The starting design was an antibody Fv directed at bacterial large ribosomal subunit protein bL21.

Target sequence: MLGYAIIETGGKQYRVTPGDVLKVEKINGNPGDVVTLDRVLLISDEQGVKVGNPTVPGAYVEASIKSHGKDKKVIVFKFKNKTNYQRFKGHRQPYSEIEILSVKY

Starting design: VH: EVQLVQSGAEVKKPGSSVKVSCKASGGSFGYYLVSWVRQAPGQGLEWMGVIVMKYGFHNYAQKFQGRVTITADESTSTAYMELSSLRSEDTAVYYCARTAGGGFNNALEYWGQGTLVTVSS VL: NFMLTQPHSVSESPGKTVTISCTRSSGSISKSYVQWYQQRPGSAPTTVIYETSKRPSGVPDRFSGSIDSSSNSASLTISGLKTEDEADYYCQSHDGSDGGLVFGGGTKLTVL

All structures and binding effects described here were computed, not observed in experiments. Numbering is sequential along each chain. Binder residues are marked heavy or light, and unmarked residues belong to the target.

The heavy chain covered a largely nonpolar patch of target strands, with heavy L33, V52, Y55 and F57 gathered around target L41, L42, V49 and V51. Heavy F104 lay against target residues including I43, K50 and Y105, while heavy Y31 met the G52–P54 loop. The light chain sat mainly around E46 and Q47.

## Design 1: heavy Y31→F

Heavy Y31→F rendered the binder less potent in predicted binding than the start. Without its hydroxyl, this CDR-H1 ring still met N53 and P54 but no longer reached G52, and light S32 lost contact with Q47. Reduced coverage of the target loop may explain the decline.

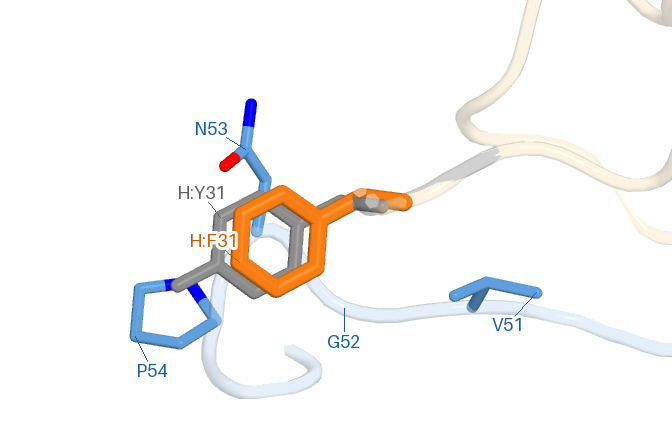
Heavy Y31→F near target V51, G52, N53 and P54, with the old side chain gray, the new one orange and target residues blue. The close-ups each come from a single predicted structure, whose polar contacts are dashed; only those that persist from model to model count as bonds in the text.

## Design 2: heavy V52→W, light H94→N

Consider heavy V52→W with light H94→N, which greatly worsened predicted binding. The CDR-H2 valine had rested on V51, while the CDR-L3 histidine had touched Q47 and G48 and hydrogen-bonded to the E46 backbone. The variant could not be placed reliably. Crowding by tryptophan and loss of the histidine's contacts were both plausible causes.

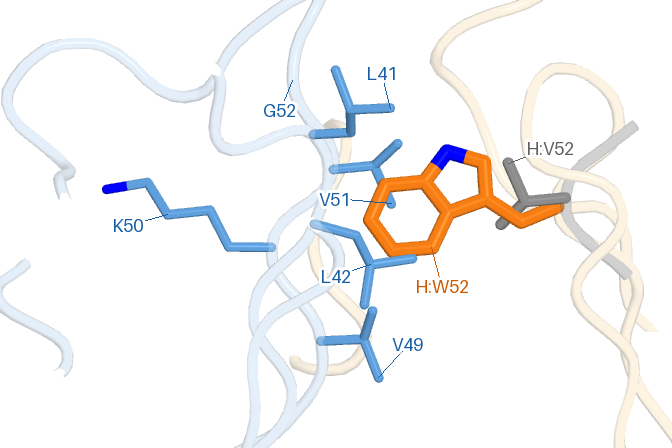
Heavy V52→W, overlaid on the earlier pose, near target L41, L42, V49 and V51.

## Design 3: heavy N106→F, light S32→M

For the heavy N106→F and light S32→M variant, modelled binding strength shrank sharply. The CDR-H3 asparagine had hydrogen-bonded to the V49 backbone, and the CDR-L1 serine had touched Q47. No dependable pose emerged. A phenylalanine side chain cannot form that hydrogen bond, though either edit could have been responsible.

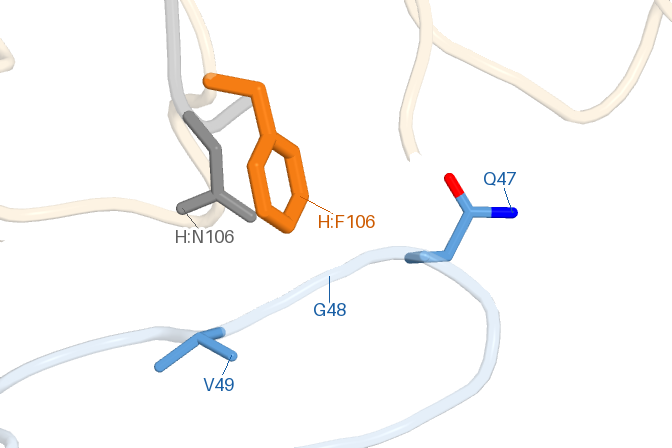
Heavy N106→F beside target Q47, G48 and V49.

## Design 4: heavy V52→F, light S32→Q

Heavy V52→F with light S32→Q made the binder a weaker predicted partner. The phenylalanine kept V51 and added L42, and the glutamine exchanged contact with Q47 for a hydrogen bond to the E46 backbone. However, heavy Y55 lost its bond to the P54 backbone, and heavy F57 shifted from L42 and V49 to I6 and Q13. The larger ring may have displaced its neighbours.

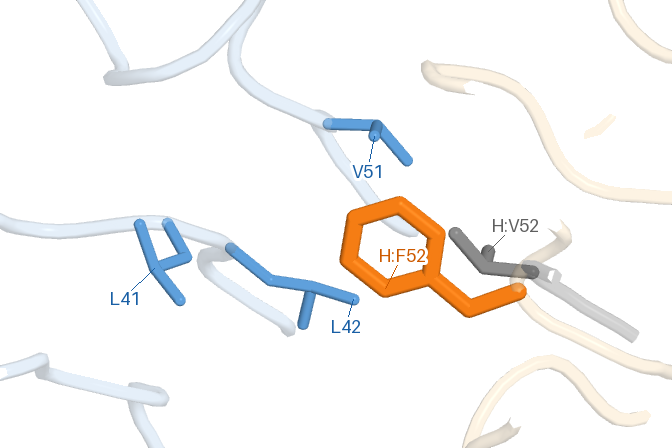
Heavy V52→F with target L41, L42 and V51.

## Design 5: heavy G103→Q

Consider heavy G103→Q, which tended to leave predicted binding alone. Like glycine, glutamine at this CDR-H3 position only grazed V49 and K50. Among several shifts elsewhere, light K31 lost its salt bridge to E46, suggesting that this charge pair was dispensable.

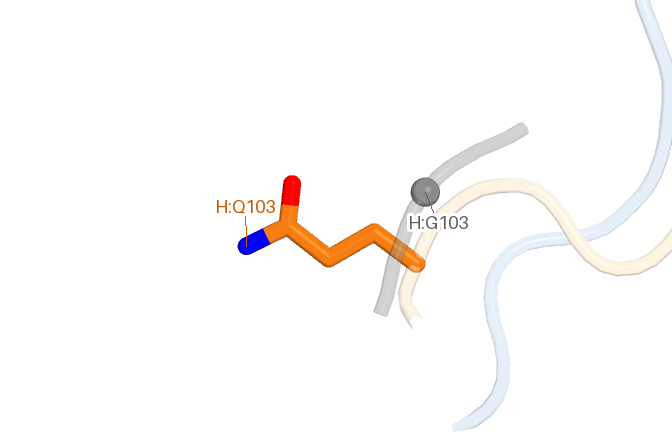
Heavy G103→Q, with no target residue near enough to draw.

## Design 6: heavy Y31→K, heavy Y55→N

With heavy Y31→K and heavy Y55→N, computed binding strength fell, and the start remained the running best. Heavy Y31 had covered the G52–P54 loop, while heavy Y55, in CDR-H2, had met L41 and V51 and bonded to the P54 backbone. Both replacements merely brushed V51. Losing the broad ring surfaces probably hurt, though their shares could not be separated.

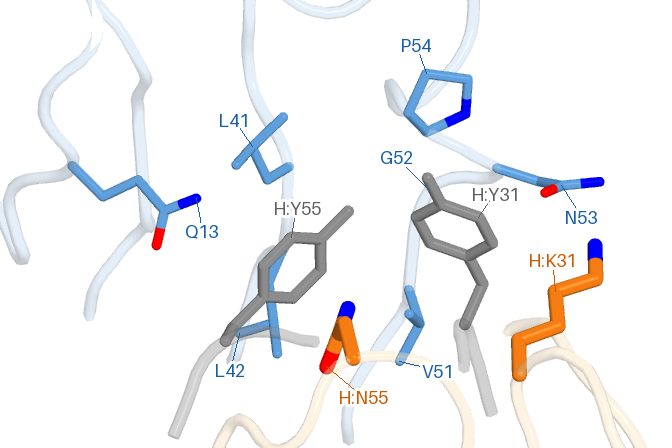
Heavy Y31→K and heavy Y55→N near target Q13, L41 and V51 through P54.

## Design 7: light G96→A

Light G96→A rendered the binder more potent in predicted binding and was carried forward in a new running best. The CDR-L3 glycine had scarcely reached E46. Alanine lay against D45 and E46, and its backbone hydrogen-bonded to S44. Its methyl group may have filled a small gap while steadying the loop. Across the interface, heavy Y31 gained V51, and heavy F57 traded L42 and V49 for I6 and Q13.

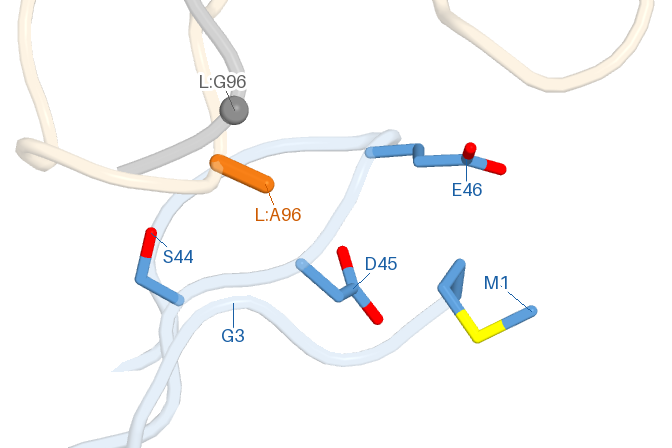
Light G96→A near target S44, D45 and E46, with the old binder overlaid on the new pose.

## Design 8: light Y33→N

Consider light Y33→N, which left modelled binding about level with the running best and was not kept. The CDR-L1 tyrosine had leaned on Q47, whereas asparagine hydrogen-bonded to that residue's backbone. The polar interaction apparently made up for the lost ring contact.

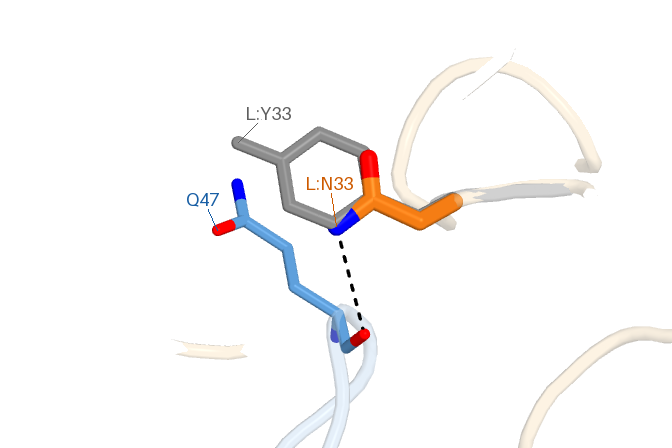
Light Y33→N beside target Q47.

## Design 9: light K31→P

For the light K31→P variant, predicted binding strength persisted, and the running best stood. By now this CDR-L1 lysine touched E46 without a salt bridge. Proline preserved that contact, although heavy F104 lost V49, so the positive charge seemed to contribute little.

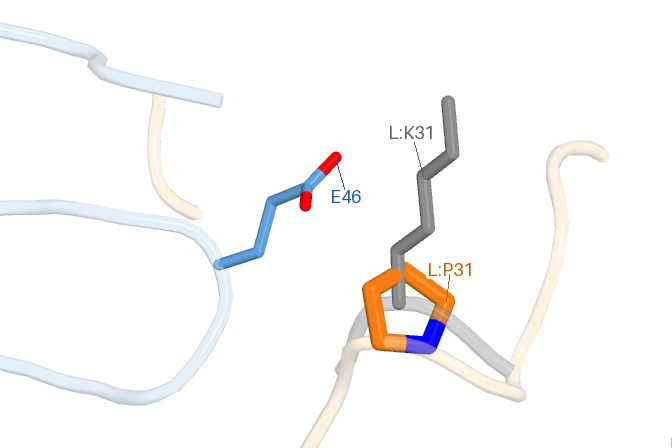
Light K31→P beside target E46.

## Design 10: heavy G102→A, light Y33→V

Heavy G102→A with light Y33→V made the binder neither clearly stronger nor weaker in prediction, and neither edit was kept. Alanine, like the CDR-H3 glycine before it, found no consistent target contact, while valine maintained the tyrosine's contact with Q47. Heavy Y55 gained P54 contact and a bond to the G52 backbone, perhaps offset by losses that included the bond from heavy N59 to target Y4.

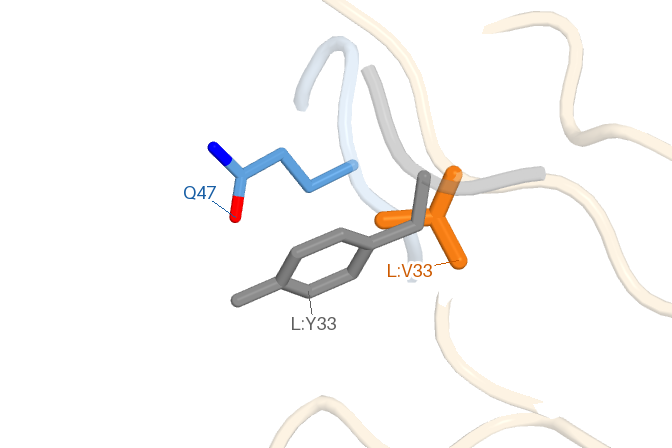
Light Y33→V beside target Q47.

## Design 11: heavy G102→L

Consider heavy G102→L, which improved predicted binding and joined light G96→A in the running best. Where glycine had made no lasting contact, leucine rested against N53 and formed a backbone-to-backbone hydrogen bond with V51. Heavy Y55 also gained interactions with V51, G52 and P54. Similar surrounding shifts had accompanied alanine without net benefit, so leucine's longer reach, perhaps holding its backbone against the target strand, was the likelier explanation.

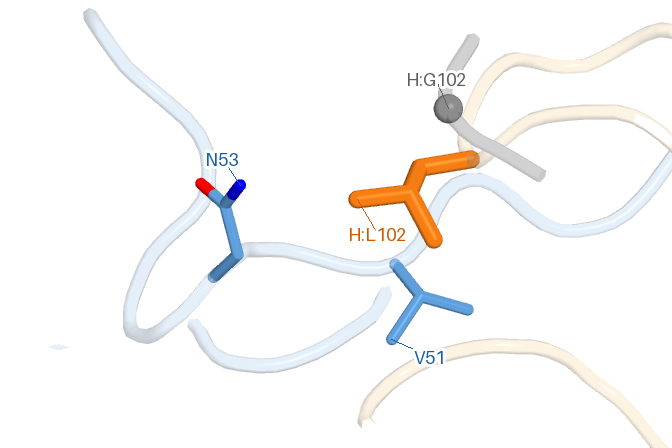
Heavy G102→L with target V51 and N53.

## Design 12: light K31→Y

For the light K31→Y variant, expected binding strength dropped steeply, and the edit was discarded. Lysine had contacted E46, but the tyrosine variant gave no trustworthy pose to explain the loss. Since proline had been tolerated, aromatic bulk was a more plausible cause than the missing charge.

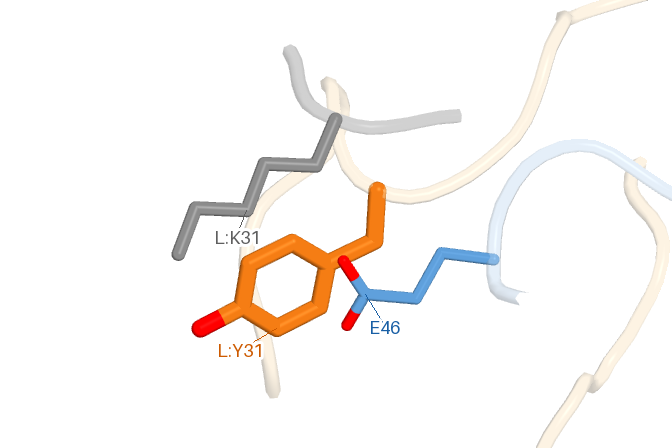
Light K31→Y, overlaid on the earlier pose, beside target E46.

## Design 13: heavy Y31→N, light D98→L

Heavy Y31→N with light D98→L left the binder about as potent in modelled binding, and the pair was not adopted. Asparagine replaced the ring's N53 and P54 contacts with V51 contact and a bond to the G52 backbone, possibly compensating as heavy Y55 lost its own bond there. In CDR-L3, both aspartate and leucine only skimmed target Y4 and R15.

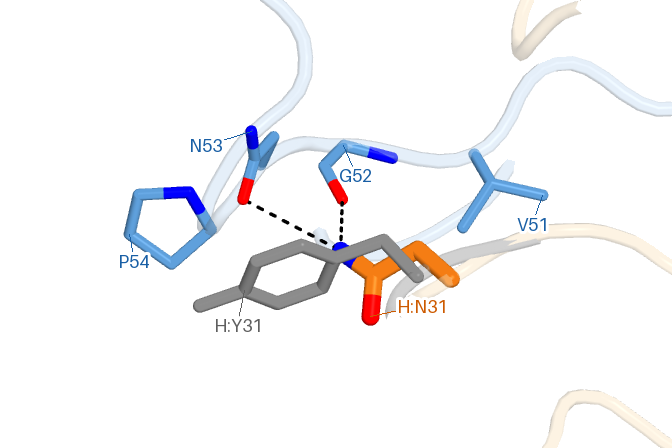
Heavy Y31→N near target V51, G52, N53 and P54.

## Design 14: light S97→Y

Consider light S97→Y, which had little effect on predicted binding and was not retained. The backbone of this CDR-L3 serine had hydrogen-bonded to R15. Tyrosine gave up that bond and settled against G3, apparently an even exchange.

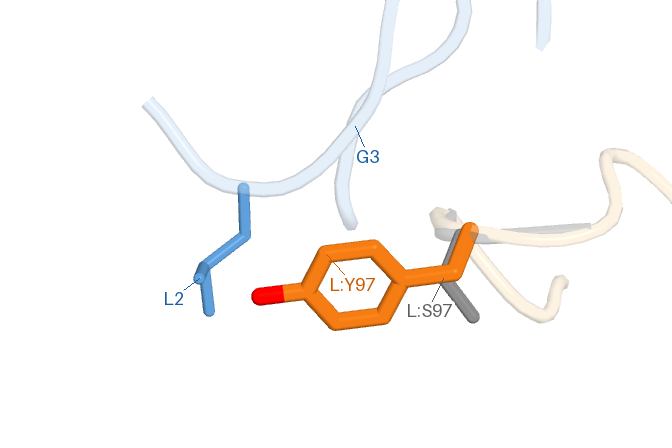
Light S97→Y with target L2 and G3.

## Design 15: heavy G103→F

For the heavy G103→F variant, computed binding strength shrank, so glycine stayed. The ring reached K50 and P57, where glycine had only grazed V49 and K50. But neighbouring heavy F104 lost target I43 and Y105, and light H94 lost Q47. As flexible glutamine had been tolerated here, the rigid ring may have pulled heavy F104 out of its seat.

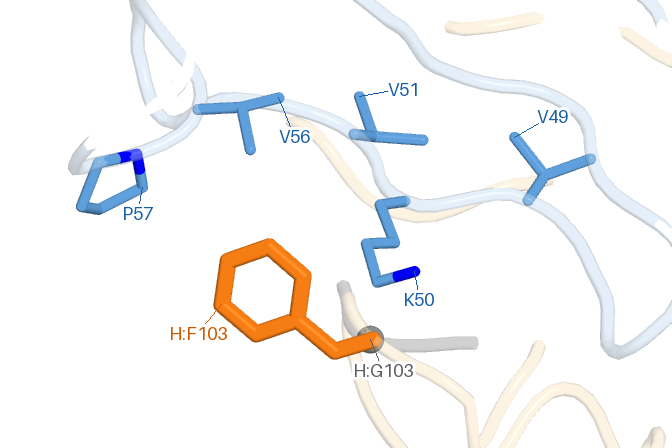
Heavy G103→F near target V49, K50, V51 and P57.

## Design 16: heavy Y55→H, light S97→K

Heavy Y55→H with light S97→K rendered the binder more potent in predicted binding, and both edits entered the running best. Histidine kept the tyrosine's L41 and P54 contacts, its bonds to the G52 and P54 backbones, and its backbone bond to Q13. It released V51, against which heavy L102 now nestled. Lysine kept the serine's backbone bond to R15, while light H94 lost a bond to the D45 backbone. The smaller ring may have made room for the leucine, but neither edit was tested alone.

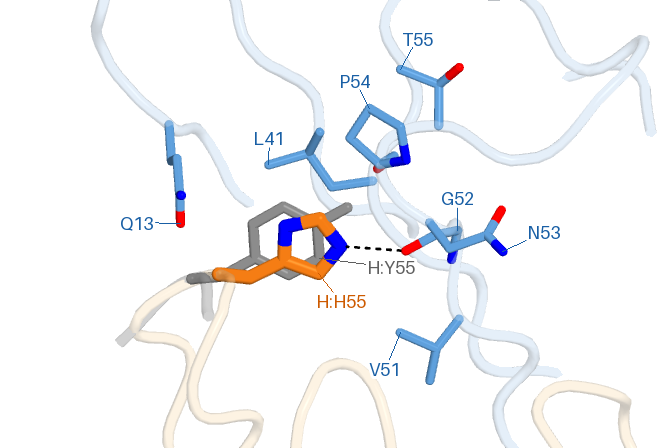
Heavy Y55→H among target Q13, L41, V51, G52 and P54.

## Design 17: heavy A107→E

Consider heavy A107→E, which left predicted binding essentially unchanged and was not kept. Neither residue at this CDR-H3 position made sustained contact with the target. Light H94 regained its bond to the D45 backbone, without evident benefit.

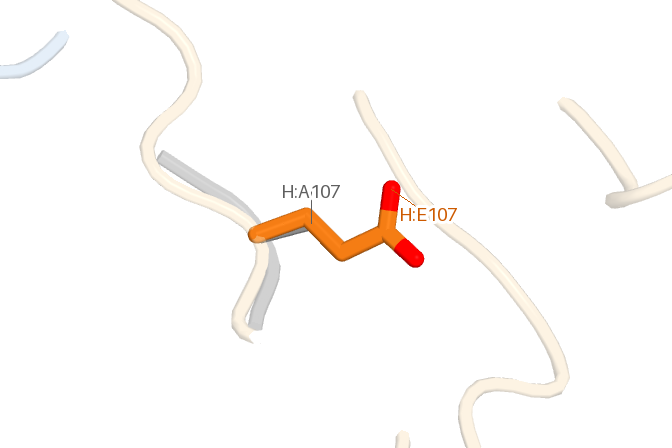
Heavy A107→E, with no target residue close enough to show.

## The overall best

Design 16 was the overall best, carrying heavy Y55→H, heavy G102→L, light G96→A and light S97→K. Its predicted binding was far better than the start's, and its interface was modelled with confidence.

Final design: VH: EVQLVQSGAEVKKPGSSVKVSCKASGGSFGYYLVSWVRQAPGQGLEWMGVIVMKHGFHNYAQKFQGRVTITADESTSTAYMELSSLRSEDTAVYYCARTAGLGFNNALEYWGQGTLVTVSS VL: NFMLTQPHSVSESPGKTVTISCTRSSGSISKSYVQWYQQRPGSAPTTVIYETSKRPSGVPDRFSGSIDSSSNSASLTISGLKTEDEADYYCQSHDAKDGGLVFGGGTKLTVL

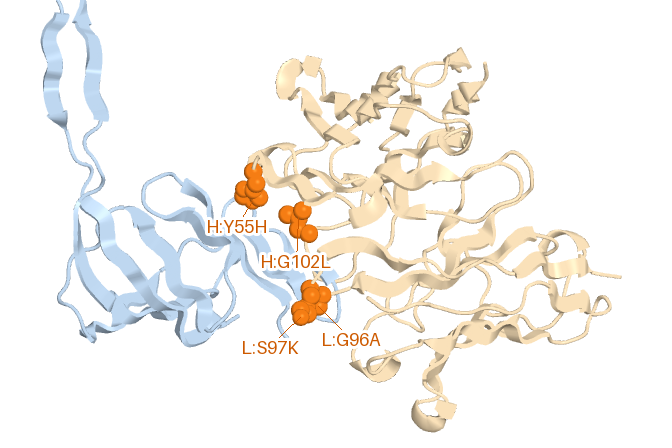
The whole final complex, with the target pale blue, the binder pale orange and side chains that differ from the start as orange spheres.

## What this target wants

The predictions favored nonpolar cover over target L41–I43, V49 and V51, combined with hydrogen bonds to the target's backbone. Heavy L33, a compact heavy V52, and the rings of heavy F57 and heavy F104 supplied that cover. Leucine at heavy 102 added both packing and a backbone bond to V51, while asparagine at heavy 106 bonded to V49. Near the G52–P54 loop, rings with polar groups were favored, namely tyrosine at heavy 31 and histidine or tyrosine at heavy 55.

Along target S44–G48, the predictions favored a small alanine at light 96 beside the retained light H94. Light 97 bonded to R15 through its backbone with either serine or lysine, and light 33 accepted varied side chains.

They argued against aromatic bulk at heavy 103 or light 31, and against phenylalanine at heavy 31. Less certainly, because the edits came in pairs, they disfavored large rings at heavy 52, replacing heavy N106 or light H94, and removing the rings at heavy 31 and heavy 55 together.